Student: Which surface of the target does this nanobody cover?

The target, the Bacillus cereus group regulatory protein ArsR: MKNLEKYRGFADKLEDFADKLKIMAHPDRLRILNLLMEGDSKNGKQIYKELNMAQSTLSQHLTKLRMHQLIYGRRKGVEIYYDINDSLVCKVIGILSEDSSKKKAV

The starting binder: QVQLQESGGGLVQPGGSLRLSCAASGFTSETLRESWVRQAPGEGREWVSSIYLDGSYINYAKSVKGRFTIARDNVKNTLYLLMDSLKSDDTAVYYCAKLDIGSGKRFGSWGQGTQVTVSS

Modelled complex:
Amino acid sequence: MKNLEKYRGFADKLEDFADKLKIMAHPDRLRILNLLMEGDSKNGKQIYKELNMAQSTLSQHLTKLRMHQLIYGRRKGVEIYYDINDSLVCKVIGILSEDSSKKKAV
Amino acid sequence: QVQLQESGGGLVQPGGSLRLSCAASGFTSETLRESWVRQAPGEGREWVSSIYLDGSYINYAKSVKGRFTIARDNVKNTLYLLMDSLKSDDTAVYYCAKLDIGSGKRFGSWGQGTQVTVSS
């Protein structure tokens, strides 16, 4: 009984992880996630200006990221502020940033 | 529920140093990020620094990079902000913040703040 429930729970986790990885596998979405890793939540205007990304393109990416719970949005007045919502994002972006940012040996 | 308490603020001259501490108690979830945020009189909150997960990824605001150091003592469950080369622009109430994620829920906590005043 417990082993069957544990196995089913793990299989559900793997499917969820795979879906999230598929959503992250886009350069623009990685750029958005990397920007949000700075640790300060940002609204859409801040994101598109910082990344120099068209608003309609950004809106589509933010929608995909939110639908898969990789980011979350909080309404503050008329703006929605976005932030990281999943530890998988932090692990992936952290690895990518460490590889590129710690290249000091040359 | 997590409770956070900052300490270590005070009055210091320009060029001086301070170490802020944030003690956490009562948390049980997976911590995603711990942060320092500051708020100067009459201004909005400004992010200062964050440390992610087991401390393997650290970020600083441009205005404090090279002068401030975020660090964590896992044994004491305490977050630190080491502040060097302080300027008058660093005058603010400093808050620690903790973002926990568990069971699909996002859970944020804030301390009450500690005042830092840099005055000549």

Tutor: It covers a patch of helix, loop and strand, including target Met37 to Asp40, Tyr72 and much of Asp83 to Ser97. Numbering is sequential along each chain, with no antibody scheme. All structures and binding effects here come from computation, not measurement.

Student: What does R106P do in CDR3?

Tutor: Predicted affinity falls. Proline still lies against target Tyr72 and reaches target Asn85, but the binder shifts and arginine's salt bridge to target Asp83 disappears, a plausible cost.

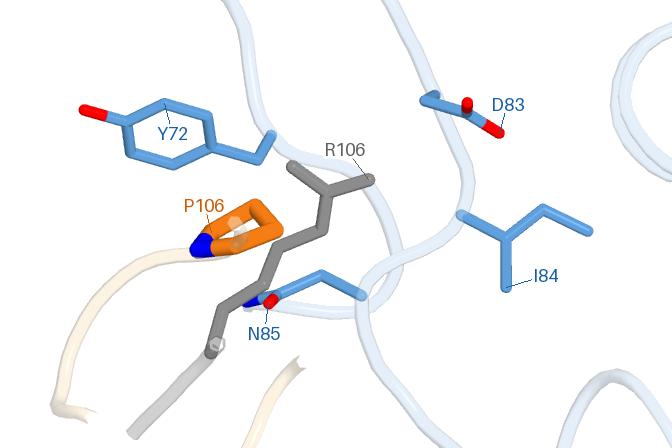
R106P near target Tyr72, Asp83 and Asn85, with the old side chain gray, the new one orange and target residues blue. Dashes in these pictures mark polar contacts in a single prediction; some don't hold up in repeat predictions, and the text doesn't count them.

Student: And R33S + Y52N + L53W, across CDR1 and CDR2?

Tutor: The calculation strongly disfavors it. No reliable pose emerges. Binder Arg33 had paired with target Asp83, binder Tyr52 had hydrogen-bonded to the target backbone, and binder Leu53 had touched target Lys91. Any of the replacements could be responsible.

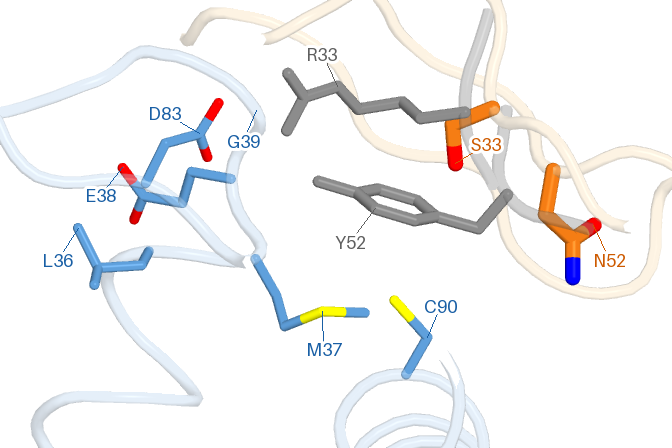
Y52N and R33S, laid onto the earlier design's pose, near target Met37, Gly39 and Asp83.

Student: What about L99F in CDR3?

Tutor: It is expected to reduce affinity. Leucine grazes target Ile84, whereas phenylalanine finds no lasting partner. The binder moves and its Arg33 leaves target Gly39, so the ring may fit poorly.

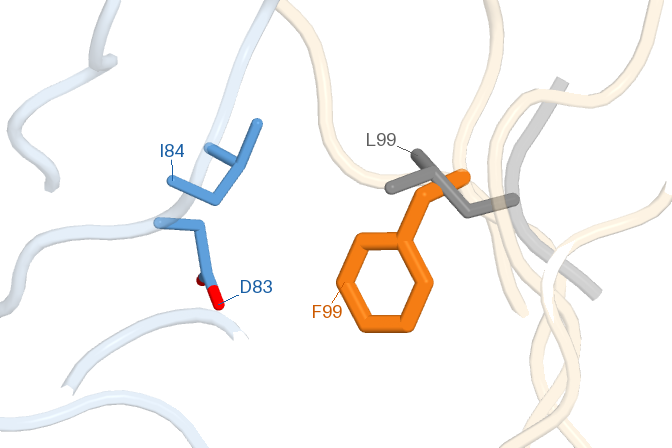
L99F near target Asp83 and Ile84.

Student: How does G102P fare in the same loop?

Tutor: Predicted affinity rises, making this the running best. Neither residue holds a target contact, although binder Leu32 now meets target Ile84. Proline restricts the backbone and may steady the loop.

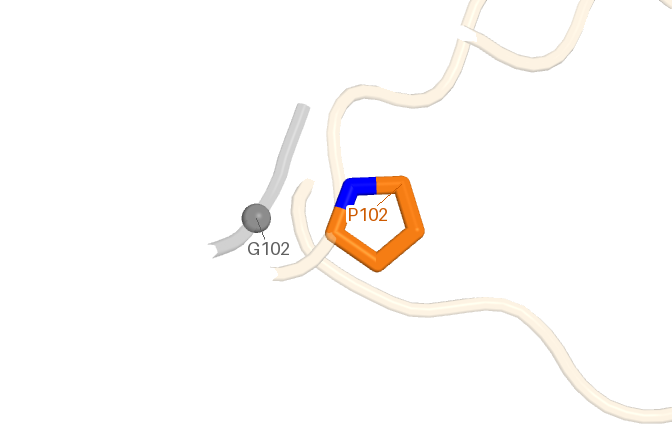
G102P, with no target residue close enough to draw.

Student: On that background, what about Y57L + N59R + L99R?

Tutor: Predicted affinity is essentially unchanged, so these edits are left behind. Binder Arg59 and Arg99 form salt bridges with target Glu38 and Asp83 respectively, and add hydrogen bonds. However, binder position 57 loses target Ser97, and the shifted pose drops bonds to the backbone of target Glu38 and Gly39. Gains and losses may cancel.

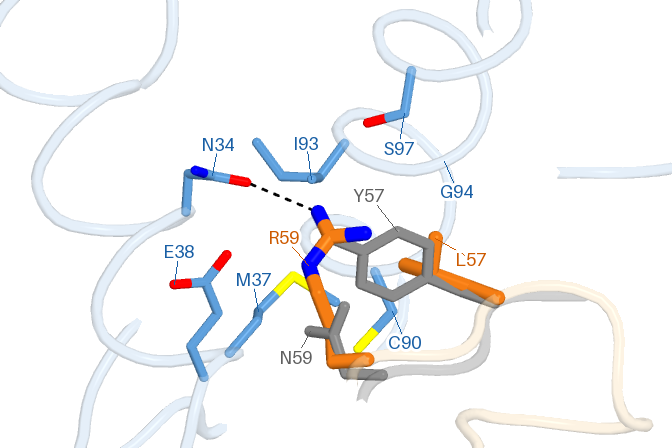
Y57L and N59R near target Asn34, Met37, Glu38 and Gly94.

Student: What comes of D54G + I101V + G108A?

Tutor: The predicted effect is positive, and all three join the running best. Binder positions 54 and 108 have no stable target contact before or after, and valine only brushes target Asn85. The binder resettles, giving up some backbone bonds while its Arg33 gains others to target Leu36 and Glu38. That exchange may help, but no single edit can be credited.

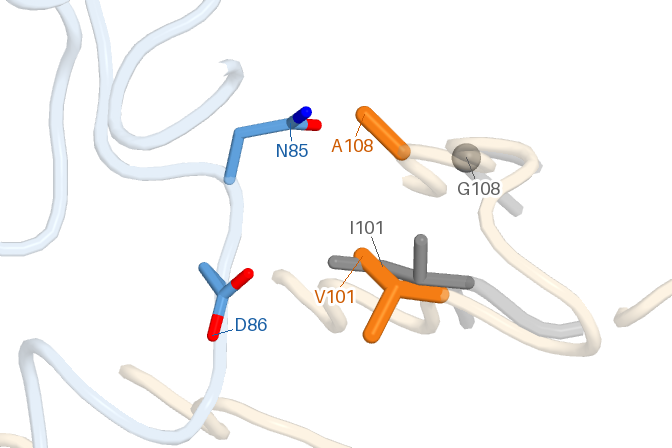
I101V and G108A with target Asn85 and Asp86.

Student: And the step with R33Q + L53D + Y57A?

Tutor: Predicted affinity falls sharply. The binder cannot be placed with confidence. Glutamine lacks the charge that paired with target Asp83, aspartate puts charge where leucine met target Cys90 and Lys91, and alanine removes the ring over target Gly94. Each might contribute.

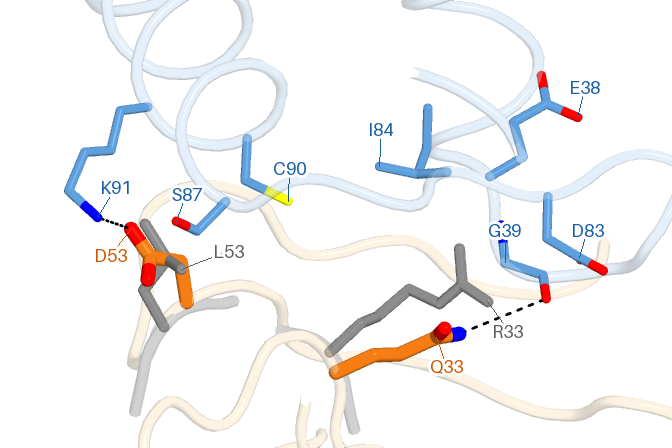
R33Q and L53D near target Asp83, Cys90 and Lys91.

Student: What about R33F + Y52V + V101H?

Tutor: This is expected to reduce affinity greatly. The pose is again uncertain. Phenylalanine and valine side chains cannot supply the hydrogen bonds that binder Arg33 and Tyr52 made to target Leu36, Met37 and Glu38, a possible cause, though histidine's share is unknown.

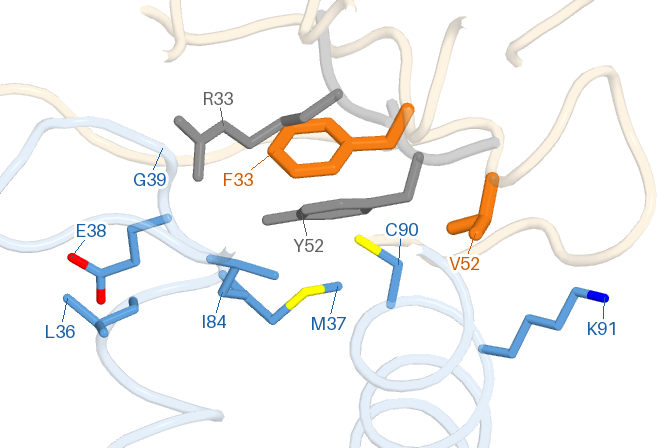
R33F and Y52V near target Leu36, Met37, Glu38 and Cys90.

Student: What does R106P do on the present running best?

Tutor: Here the calculation favors it, and it is carried forward. Proline again gives up the salt bridge to target Asp83 and keeps target Tyr72, but now its backbone bonds to target Arg74. Binder Gly104 also bonds to target Asn85, and binder Lys105 meets target Tyr72. The intervening edits may let CDR3 adopt a shape that repays the lost charge pair.

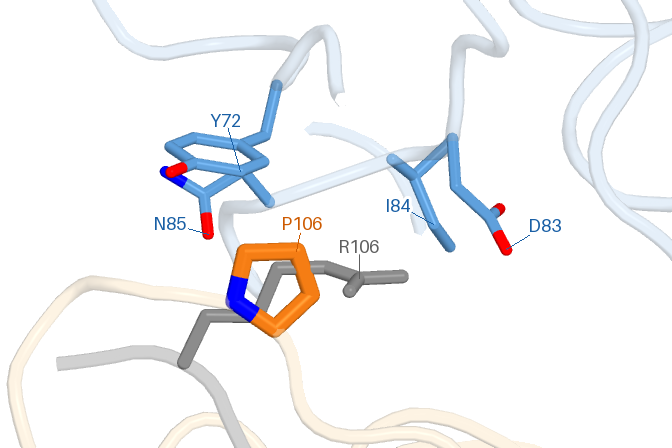
R106P near target Tyr72, Asp83, Ile84 and Asn85.

Student: How about Y57H in CDR2?

Tutor: The predicted effect is negative. Tyrosine covers target Met37, Gly94 and Ser97, hydrogen-bonding to the serine. Histidine touches only target Cys90 and Gly94, so a smaller, more polar ring seems less suited to this largely nonpolar patch.

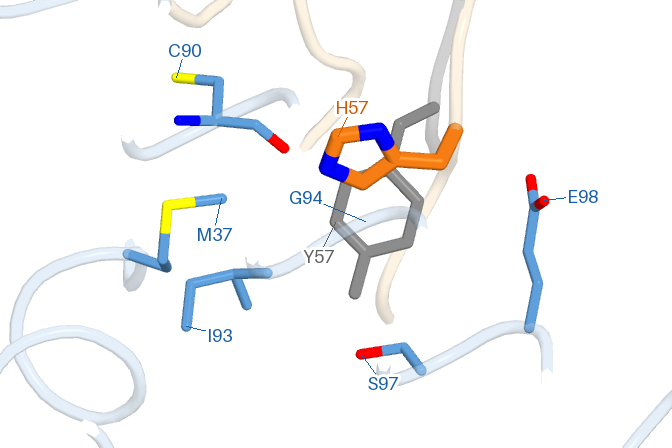
Y57H near target Met37, Cys90, Gly94 and Ser97.

Student: And Y57V + L99I + G104Y?

Tutor: There is a large fall in predicted affinity. Valine retains only target Met37, isoleucine loses target Ile84, and binder position 104 trades its backbone bond to target Asn85 for contact with target Gln69. New hydrogen bonds elsewhere apparently fail to compensate, and the three effects cannot be separated.

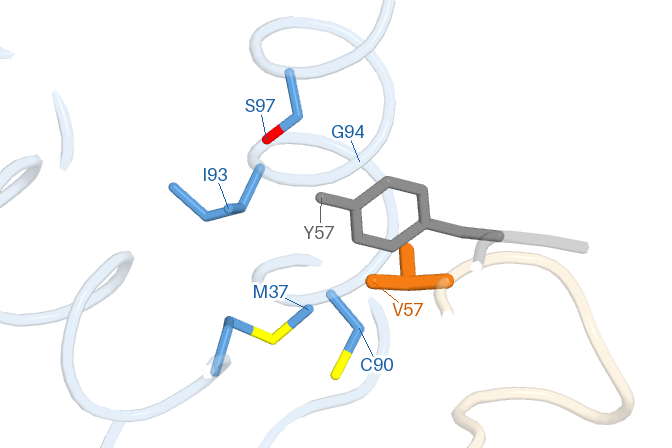
Y57V near target Met37, Gly94 and Ser97.

Student: What does Y52F do?

Tutor: It is strongly disfavored by the calculation. The ring still rests on target Met37 and Cys90, but the hydrogen bond to that methionine's backbone is gone. Only the hydroxyl differs, which suggests this bond matters greatly.

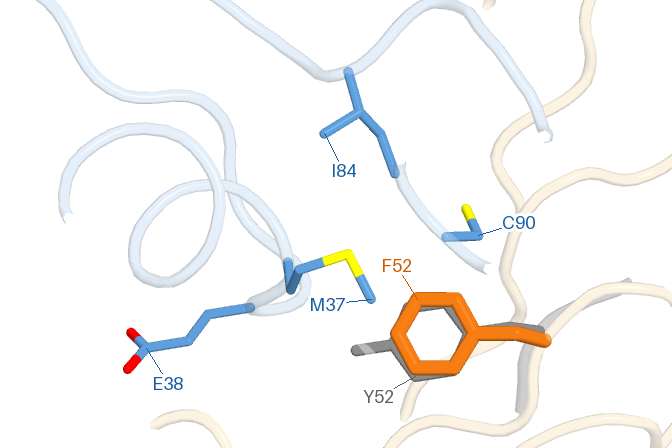
Y52F near target Met37 and Cys90.

Student: What happens with L99H?

Tutor: Predicted affinity drops steeply. Leucine by now sits against target Ile84, and histidine loses that contact. The pose changes, and binder Arg33 releases the backbone of target Leu36. As with phenylalanine, a ring here seems to disturb neighboring contacts.

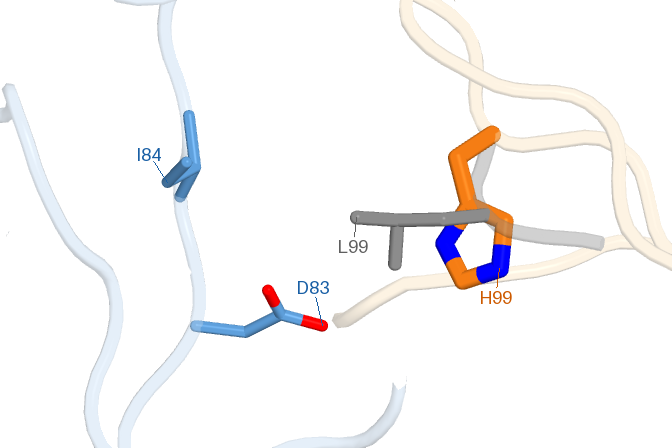
L99H near target Asp83 and Ile84.

Student: And R33K in CDR1?

Tutor: The predicted effect is strongly negative. Lysine preserves the salt bridge to target Asp83 but loses the backbone bonds to target Leu36 and Glu38, and CDR3 sheds contacts as the binder moves. Charge alone appears insufficient: arginine's branched tip can donate hydrogen bonds to several partners across a wider span.

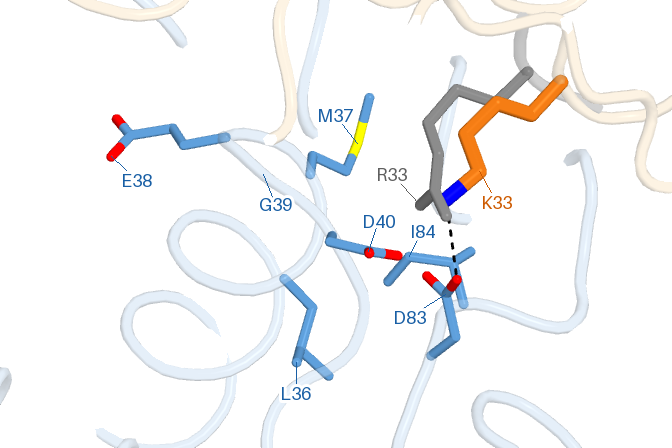
R33K near target Leu36, Glu38 and Asp83.

Student: How does Y57F compare?

Tutor: Predicted affinity holds about level, and the running best keeps tyrosine. Phenylalanine loses target Ser97, hydrogen bond included, but stays on target Met37 and Gly94 and adds target Cys90. Here the ring seems to matter more than the hydroxyl.

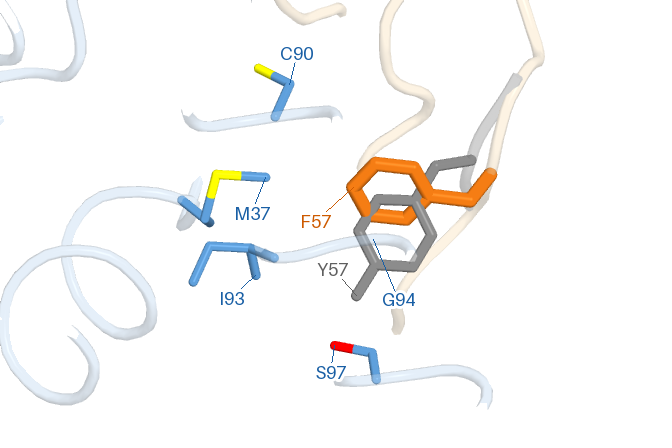
Y57F near target Met37, Cys90, Gly94 and Ser97.

Student: What about Y52V alone?

Tutor: It is expected to reduce affinity markedly. Valine still touches target Met37 and Cys90 but, like phenylalanine, offers no hydroxyl to the target backbone, probably the shared problem. Binder Leu53 and Leu99 also lose target Ser87 and Ile84 respectively.

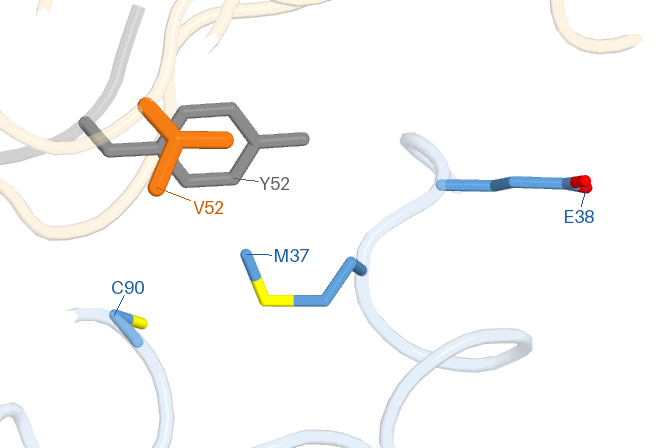
Y52V near target Met37, Glu38 and Cys90.

Student: And L32V + R33H + V101Y?

Tutor: The calculation heavily disfavors this step. There is no dependable pose to inspect. Binder Leu32 had lain along target Ile84 to Ser87, and histidine probably cannot reproduce the bonds of binder Arg33, but no edit is isolated.

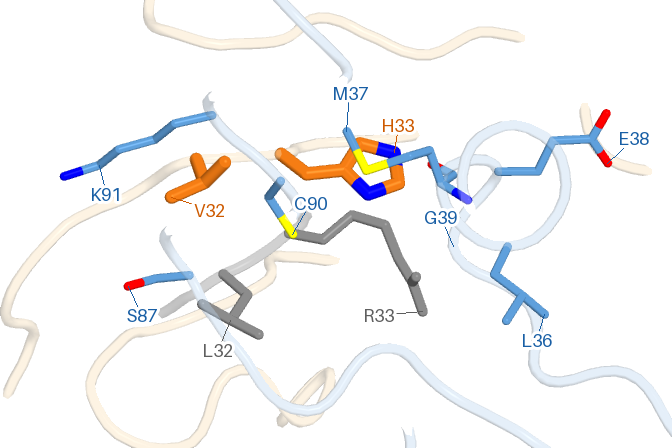
R33H and L32V near target Leu36, Glu38 and Ser87.

Student: Which design ranks highest overall?

Tutor: The one carrying D54G + I101V + G102P + R106P + G108A. Its predicted affinity is far above the start's, and its interface is modelled confidently.

Its sequence: QVQLQESGGGLVQPGGSLRLSCAASGFTSETLRESWVRQAPGEGREWVSSIYLGGSYINYAKSVKGRFTIARDNVKNTLYLLMDSLKSDDTAVYYCAKLDVPSGKPFASWGQGTQVTVSS

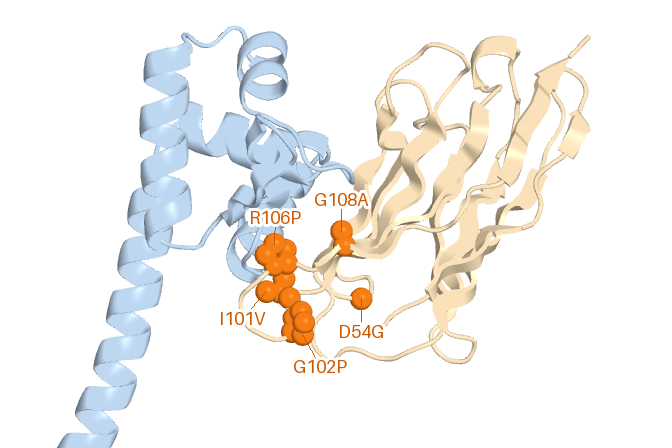
The whole final complex, with the target pale blue, the binder pale orange and side chains that differ from the start as orange spheres.

Student: So what does this target want from a binder?

Tutor: The predictions favor side chains that hydrogen-bond to the backbone of target Leu36 to Glu38: arginine at binder position 33, which also pairs with target Asp83, and tyrosine at binder position 52. Around them they favor nonpolar packing, with tyrosine or phenylalanine at binder position 57 over target Met37 and Gly94, and binder Leu99 against target Ile84. Binder Leu32 and Leu53 also line the interface, though neither is varied alone.

In CDR3, they favor binder Pro102, while binder Pro106, beside target Tyr72, helps only in the background carrying the other retained edits. They argue against rings at binder position 99, histidine at 57, and even conservative replacements at 33 or 52 that sacrifice bonds to the target backbone.